Nanobody design against a VRR-NUC domain-containing protein

The starting design is a 124-residue nanobody that sets all three of its CDR loops against a patch of helix, strand and loop on the target, a VRR-NUC domain-containing protein. The structures and all effects on binding described here come from computational prediction, not from laboratory measurement.

Target sequence: MRESQIEKALVQQVKALGGEVRKVKWIGRNSAPDRLVMIKGNSFWAELKAPGEKPTPAQAREHERMRNMGQRIEVIDSIEQIQDLLK

Starting binder: QVQLVESGGGMVQPGGSLRLSCAASGFNFINFHMAWVRRAPGKGPEWVSTIRAHNGITYYADSVKGRFTISRDNAKNTLYLQMNSLKPEDTALYYCARDPYLTHPSDLDGLDYWGQGTQVTVSS

Backbone model:
Amino acid sequence: MRESQIEKALVQQVKALGGEVRKVKWIGRNSAPDRLVMIKGNSFWAELKAPGEKPTPAQAREHERMRNMGQRIEVIDSIEQIQDLLK
Amino acid sequence: QVQLVESGGGMVQPGGSLRLSCAASGFNFINFHMAWVRRAPGKGPEWVSTIRAHNGITYYADSVKGRFTISRDNAKNTLYLQMNSLKPEDTALYYCARDPYLTHPSDLDGLDYWGQGTQVTVSS
């Protein structure tokens, strides 16, 4: 299973709920999460990984800074977990 | 500065109940998934239960399903484990642990901070 298949499933399921997904890149800074998922009352930032892959140390540090500022960060490495993230 | 402090352990007879608590501080608790892990005497760590941060979805090891209930109180920054119908094989040091990602509930490598543990002993 590739990261692109996970992205396609995420976009498809988010759109089914009336939401939007946007690709994210920081300007002047590294390690942005890959996507912003916008769903009324359930928005979050998503890092997409191939199965079993984990965030790099730099990504993990950025995610921690963001969580400490109240942001929801999820790592998605399987299609099966998407349903639980969107509930 | 991340701190996880477990309490509520003790000695109990088989069939008894205990409620464990874990007080969390030094991080924004509401944005982290949380887990209970136990270590029986002479054994490695065993995942027990996990609860998602945002929607409260729960996961349990097969050995505790139907007997244990994980919950969280985000207003009090506290994680709980209600343990019912306790068995001698539940005897262990119980750890509260923080999971920033929760890609796989039983994946202990995803747990980045652990408490010092609270002892649960189930014996006659």

Numbering runs sequentially along each chain, without an antibody scheme. The binder's CDR1 gathers Asn28, Asn31 and Phe32 around target Arg67, while its His33 hydrogen-bonds to target Glu74. In CDR2, Arg52 forms a salt bridge with that same glutamate, His54 lies against target Arg72, and Asn55, Ile57 and Tyr59 meet the target's C-terminal end around Asp84 and Lys87. CDR3 rests Tyr101 and Thr103 on target Val75, with salt bridges from Arg98 to target Glu64 and from Asp107 to target Lys54.

Trial 1. Changing proline 100 to arginine in CDR3 is a predicted improvement on the starting design. Either residue hydrogen-bonds through its backbone to target Arg67. Elsewhere, binder Asn28 gains contact with target Asn68 and binder Asn31 settles against target Gly70, while binder Tyr101 leaves target His63 and Arg67. The arginine adds no steady contact of its own, so removing the rigid proline may let the loops seat better. The change is kept.

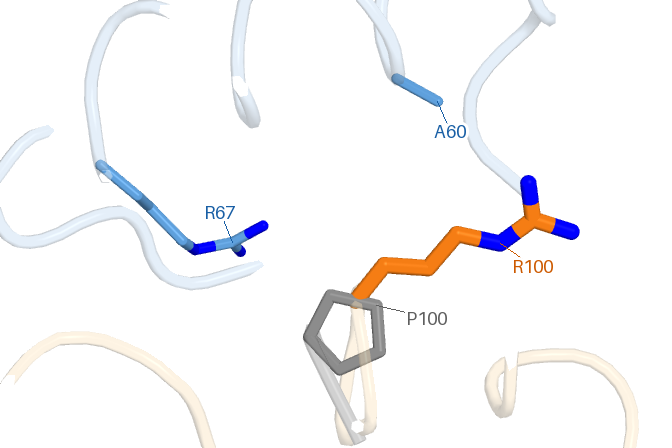
Proline 100 to arginine near target Ala60 and Arg67, with the old side chain in gray, the new one in orange and target residues in blue. Dashes in these pictures mark polar contacts in a single prediction; the description keeps to bonds found in a majority of the models.

Trial 2. With asparagine 28 changed to leucine in CDR1, the binder is predicted to hold more tightly than the best design so far. The position keeps its backbone hydrogen bond and its packing with target Asn68, and binder Asn31 gains a hydrogen bond to the backbone of target Gly70. A main-chain bond needs no polar side chain, and leucine plausibly costs less to pull out of water. This change is carried forward too.

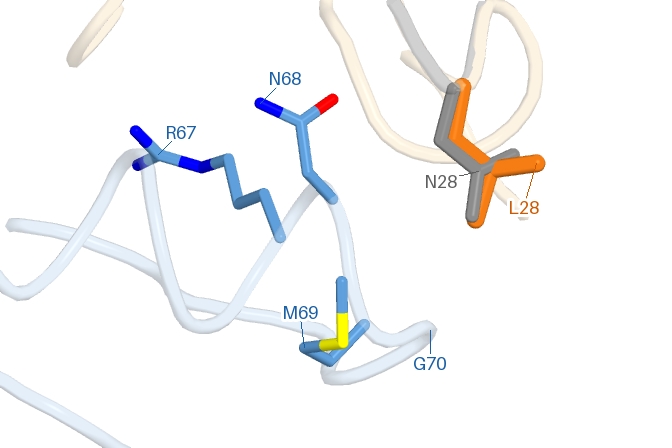
Asparagine 28 to leucine, beside target Arg67, Asn68, Met69 and Gly70.

Trial 3. Changing asparagine 55 to glutamate in CDR2 greatly decreases predicted affinity. The asparagine hydrogen-bonds to the backbone of target Asp84 and Lys87, whereas glutamate only grazes target Arg72 and Lys87. Binder Arg52 also ends up near the like charge of target Arg72. A carboxylate cannot donate hydrogen bonds as an amide does, which probably accounts for part of the loss.

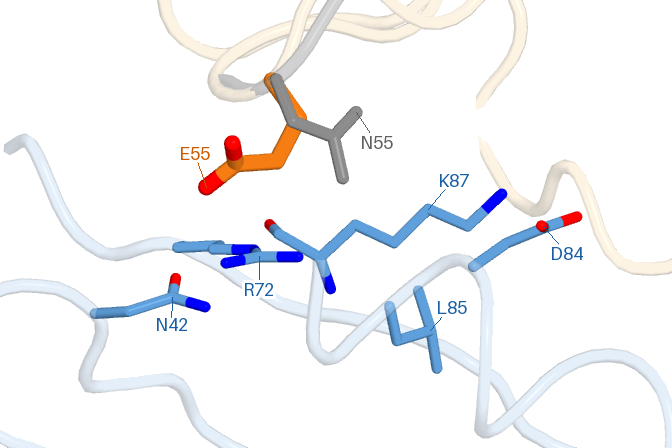
Asparagine 55 to glutamate, with target Arg72, Asp84 and Lys87.

Trial 4. Histidine 54 to phenylalanine, also in CDR2, is a computed step back from the best design so far. Both rings lie against target Arg72, but only histidine hydrogen-bonds to it. The site seems to prefer the smaller, more polar ring.

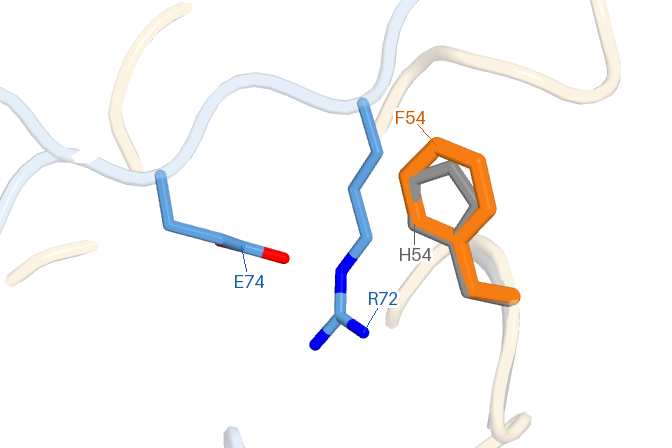
Histidine 54 to phenylalanine, beside target Arg72 and Glu74.

Trial 5. With asparagine 55 changed to tryptophan, binding is expected to be looser. The indole hydrogen-bonds to target Asn42 and rests against it and Lys87, but the bonds to the target backbone disappear, as does the one from binder His54 to target Arg72. The new contacts apparently do not repay those losses.

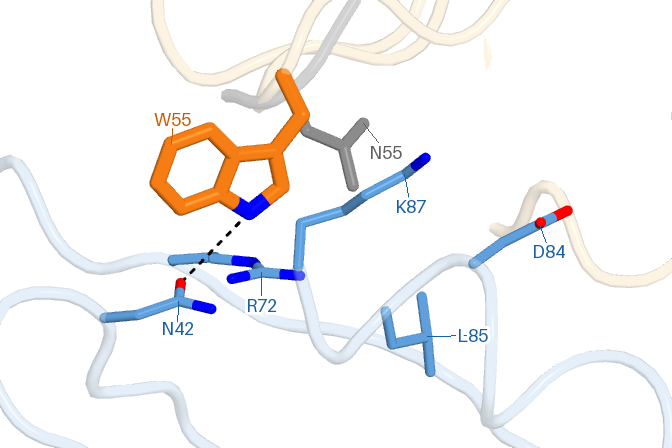
Asparagine 55 to tryptophan, with target Asn42, Asp84 and Lys87.

Trial 6. Changing phenylalanine 32 to glutamate in CDR1 sharply lowers modelled affinity. The ring covers target Arg67 and Asn68, while glutamate hardly reaches the arginine despite their opposite charges. Binder Leu28 also loses its hold on target Asn68, and binder Asn31 its packing against target Arg67, which suggests that the ring supports this whole stretch of the loop.

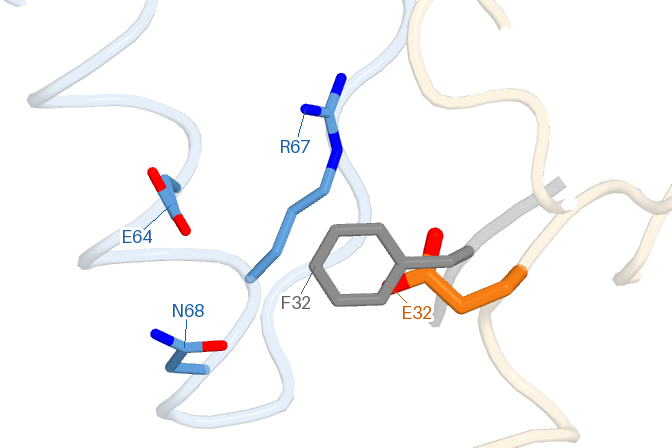
Phenylalanine 32 to glutamate, near target Glu64, Arg67 and Asn68.

Trial 7. Tyrosine 101 to aspartate, in CDR3, makes no appreciable difference to predicted binding. Aspartate still touches target Pro55 and Val75 but gives up target Lys54, while binder Arg100 gains contact with target Ala60. The aromatic ring looks replaceable here, but with nothing gained, tyrosine stays.

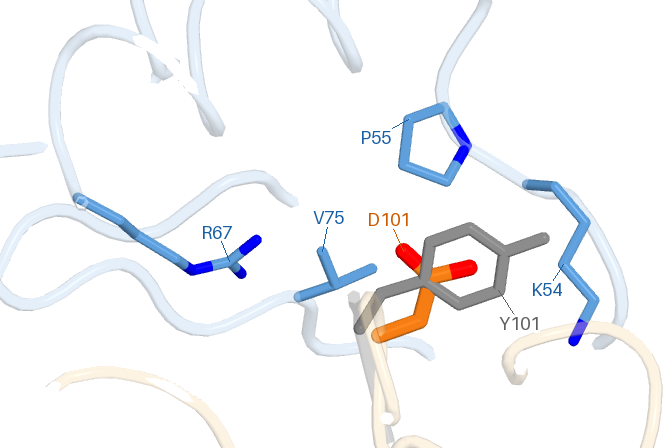
Tyrosine 101 to aspartate, with target Lys54, Pro55 and Val75.

Trial 8. With tyrosine 59 changed to valine in CDR2, the binder is predicted to be weaker than the best design so far. The hydrogen bond to target Asp84 goes, valine finds no lasting partner, and binder Ile57 comes away from target Lys87. Valine presumably lacks both the reach and the hydroxyl that this aspartate calls for.

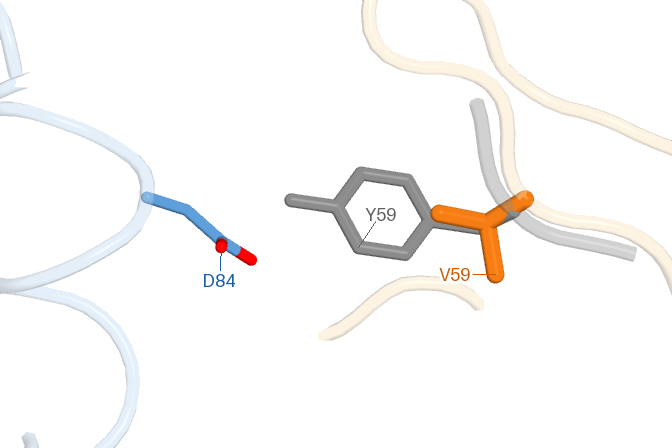
Tyrosine 59 to valine, near target Asp84.

Trial 9. Changing threonine 103 to arginine in CDR3 decreases computed affinity. Threonine sits against target Val75 and Asp77. Arginine leaves the valine, forms a salt bridge with the aspartate and hydrogen-bonds to the backbone of target Gly52. Meanwhile target Lys54 switches from binder Asp107 to Asp109, and binder His54 loses its bond to target Arg72. The lost packing and the rearrangement may outweigh the new polar contacts.

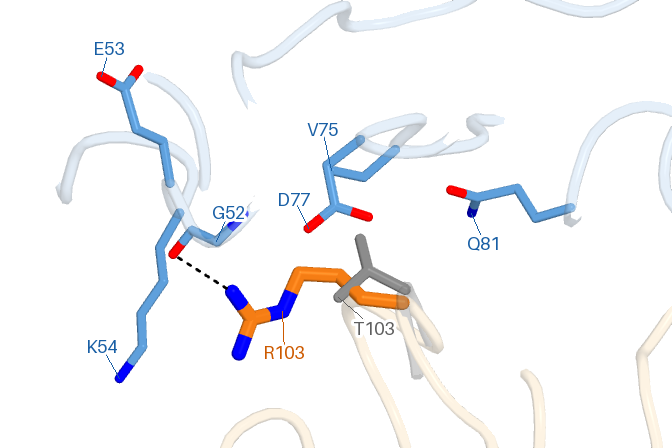
Threonine 103 to arginine, with target Gly52, Lys54, Val75 and Asp77.

Trial 10. Arginine 100 to histidine comes out level with the best design so far in the prediction. Histidine keeps the backbone bond to target Arg67, adds a side-chain bond to it and touches target Ala60. Binder Asp109 pairs with target Lys54, and binder Asp112 no longer sits close to target Glu64. That none of this helps fits the idea that losing proline is what matters here. Arginine is retained.

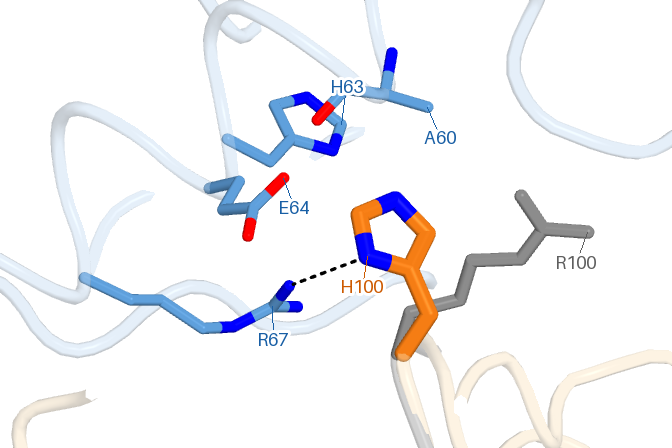
Arginine 100 to histidine, near target Ala60, Glu64 and Arg67.

Trial 11. With aspartate 99 changed to isoleucine in CDR3, the binder is predicted to be tighter than the best design so far. Neither residue makes a persistent contact with the target. The like-charge approach between binder Asp112 and target Glu64 disappears, but it also does so in trial 10 without benefit, so the contacts do not explain the gain. An effect on the loop's shape or charge is possible. Ile99 joins Leu28 and Arg100 in the binder.

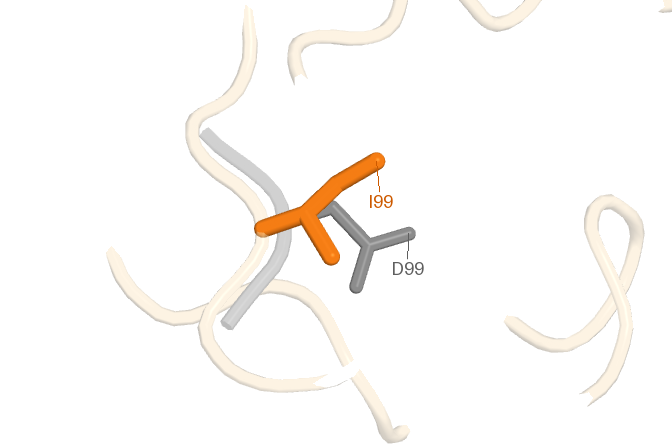
Aspartate 99 to isoleucine, with no target residue near enough to be drawn.

Trial 12. Changing histidine 33 to tyrosine in CDR1 greatly reduces predicted affinity. Both side chains hydrogen-bond to target Glu74, and the only other difference is a new contact between binder Arg100 and target Ala60. The contacts leave so large a loss unexplained, though the longer tyrosine may fit poorly where binder Arg52 shares the same glutamate.

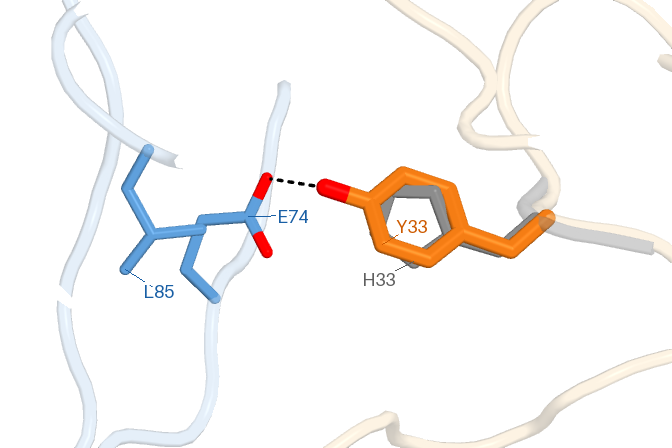
Histidine 33 to tyrosine, beside target Glu74 and Leu85.

Trial 13. Asparagine 55 to glycine is a modelled regression from the best design so far. With no side chain, the position loses its bonds to the backbone of target Asp84 and Lys87 and makes nothing in their place. Since glycine brings neither bulk nor charge, the amide itself appears to be valuable.

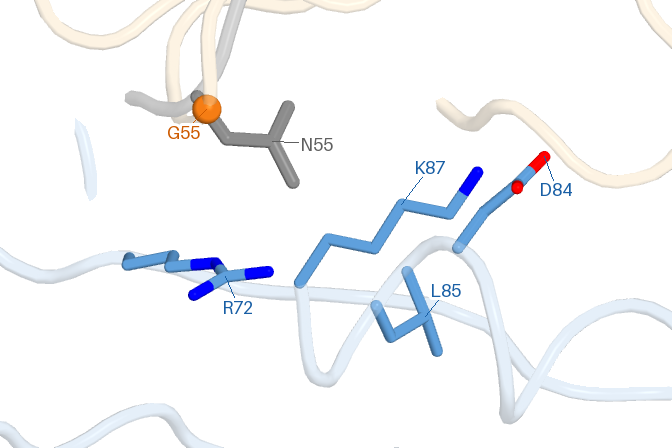
Asparagine 55 to glycine, with target Asp84, Leu85 and Lys87.

Trial 14. With tyrosine 59 changed to valine again, now in the binder carrying Ile99, binding is predicted to be looser. Here the tyrosine both hydrogen-bonds to target Asp84 and leans on it, and valine does neither. The same result in both backgrounds strengthens the case for that contact.

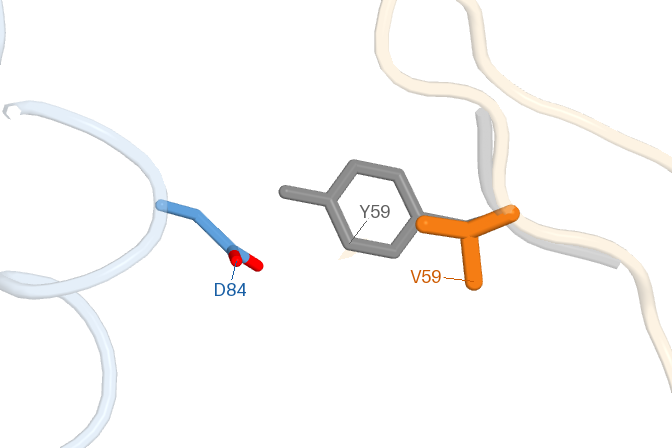
Tyrosine 59 to valine, shown with target Asp84.

Trial 15. Changing tyrosine 101 to leucine causes a large fall in expected affinity. Leucine touches target Lys54, Pro55 and Val75 just as tyrosine does, although binder Asp112 is again close to target Glu64. That hardly explains the size of the drop. Since aspartate is tolerated in trial 7, the position may need a polar group more than hydrophobic bulk.

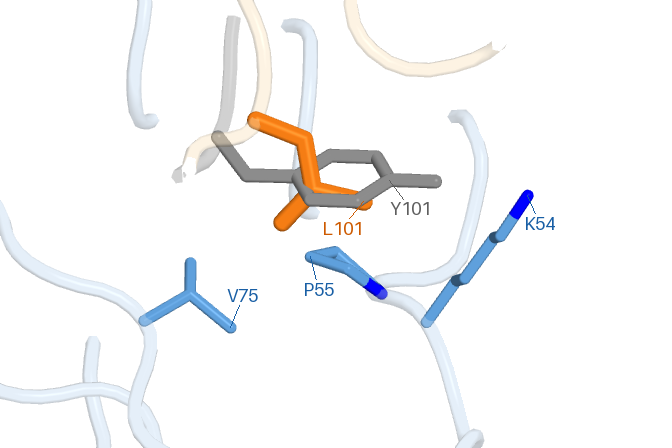
Tyrosine 101 to leucine, against target Lys54, Pro55 and Val75.

Trial 16. Histidine 54 to tryptophan is a predicted setback. In the best design so far the histidine simply rests against target Arg72, without a steady hydrogen bond, and tryptophan does likewise. No lost contact accounts for the result, but as with phenylalanine, a larger and greasier ring seems a poorer match for this charged surface.

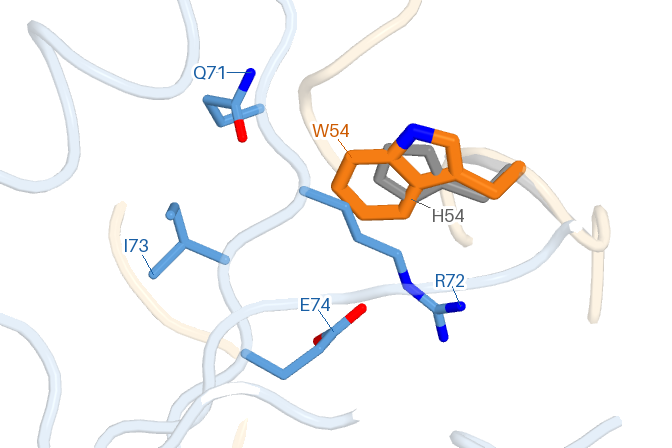
Histidine 54 to tryptophan, beside target Gln71, Arg72, Ile73 and Glu74.

Trial 17. With asparagine 55 changed to tyrosine, the binder is modelled as holding less tightly. Much like tryptophan, tyrosine hydrogen-bonds to target Asn42 and lies against target Lys87, while giving up the bonds to the target backbone. Every replacement tried here loses those bonds, making that the likeliest common cause.

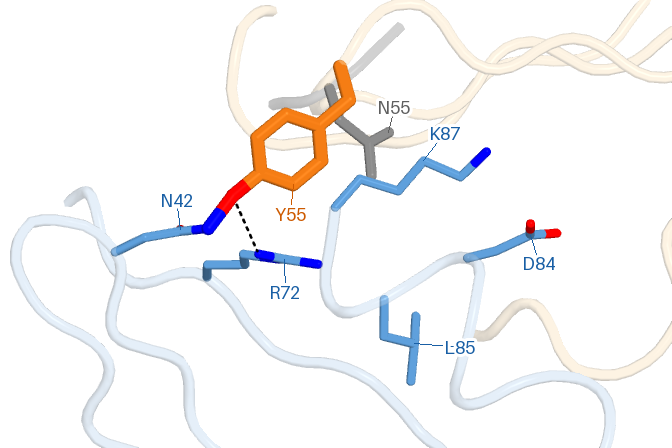
Asparagine 55 to tyrosine, with target Asn42, Asp84 and Lys87.

Trial 18. Changing histidine 104 to leucine in CDR3 leaves predicted affinity about the same. Although this histidine hydrogen-bonds to target Asp77 in the starting design, by now it only brushes target Asp77 and Ser78, and leucine makes no consistent contact. There seems to be little to lose, and the change is not adopted.

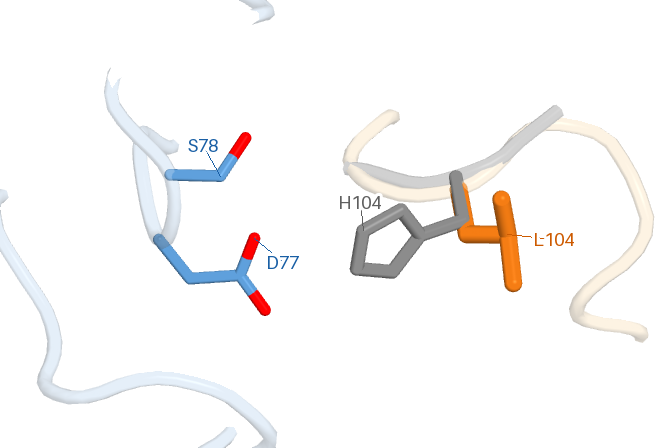
Histidine 104 to leucine, near target Asp77 and Ser78.

Trial 19. Arginine 52 to histidine, in CDR2, is a computed regression from the best design so far. The salt bridge with target Glu74 becomes a hydrogen bond, and binder Asn55 loses its bond to the backbone of target Lys87. Histidine, shorter and mostly neutral, is probably a weaker partner for the carboxylate.

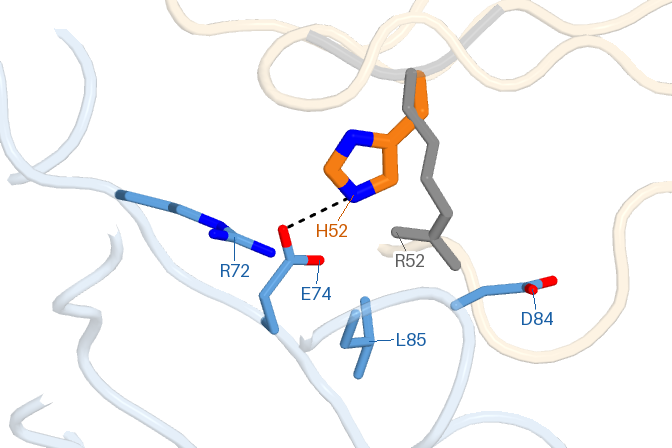
Arginine 52 to histidine, with target Arg72, Glu74 and Asp84.

The best design overall is the one from trial 11, combining proline 100 to arginine, asparagine 28 to leucine and aspartate 99 to isoleucine. It is predicted to bind far better than the start, and its interface is modelled with confidence.

Final binder: QVQLVESGGGMVQPGGSLRLSCAASGFLFINFHMAWVRRAPGKGPEWVSTIRAHNGITYYADSVKGRFTISRDNAKNTLYLQMNSLKPEDTALYYCARIRYLTHPSDLDGLDYWGQGTQVTVSS

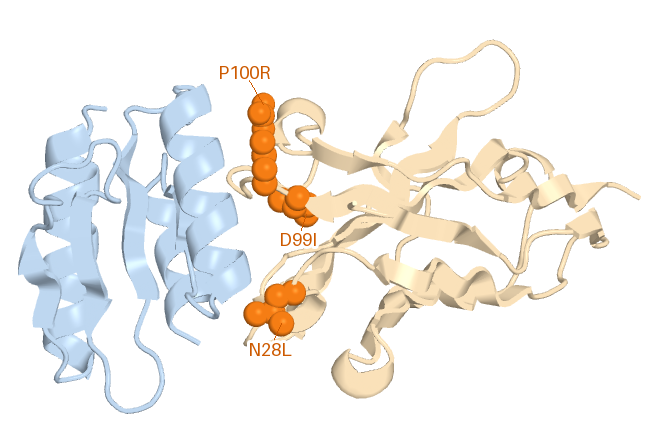
The whole final complex, with the target in pale blue, the binder in pale orange and the side chains that differ from the start as orange spheres.

Against this target, the predictions favor a binder that preserves closely matched polar contacts. Target Glu74 is best met by a compact histidine at binder position 33 and a charged arginine at 52. The backbone of target Asp84 and Lys87 calls for the small amide of binder Asn55, and that aspartate also for the reach and hydroxyl of binder Tyr59. Target Arg72 prefers binder His54 to larger rings. Over the target's helical Arg67 and Asn68, the favored binder residues are an aromatic Phe32 and a nonpolar Leu28.

In CDR3, the predictions favor isoleucine over aspartate at 99, arginine or histidine over proline at 100, tyrosine or aspartate at 101 and the short threonine at 103, while 104 accepts histidine or leucine. The salt bridges from binder Arg98 and Asp107 persist, though neither residue is tested directly. The binder changes most strongly disfavored are glutamate at 32 or 55, tyrosine at 33 and leucine at 101. More broadly, the predictions argue against trading an existing fit for a bigger side chain, even one that reaches new partners.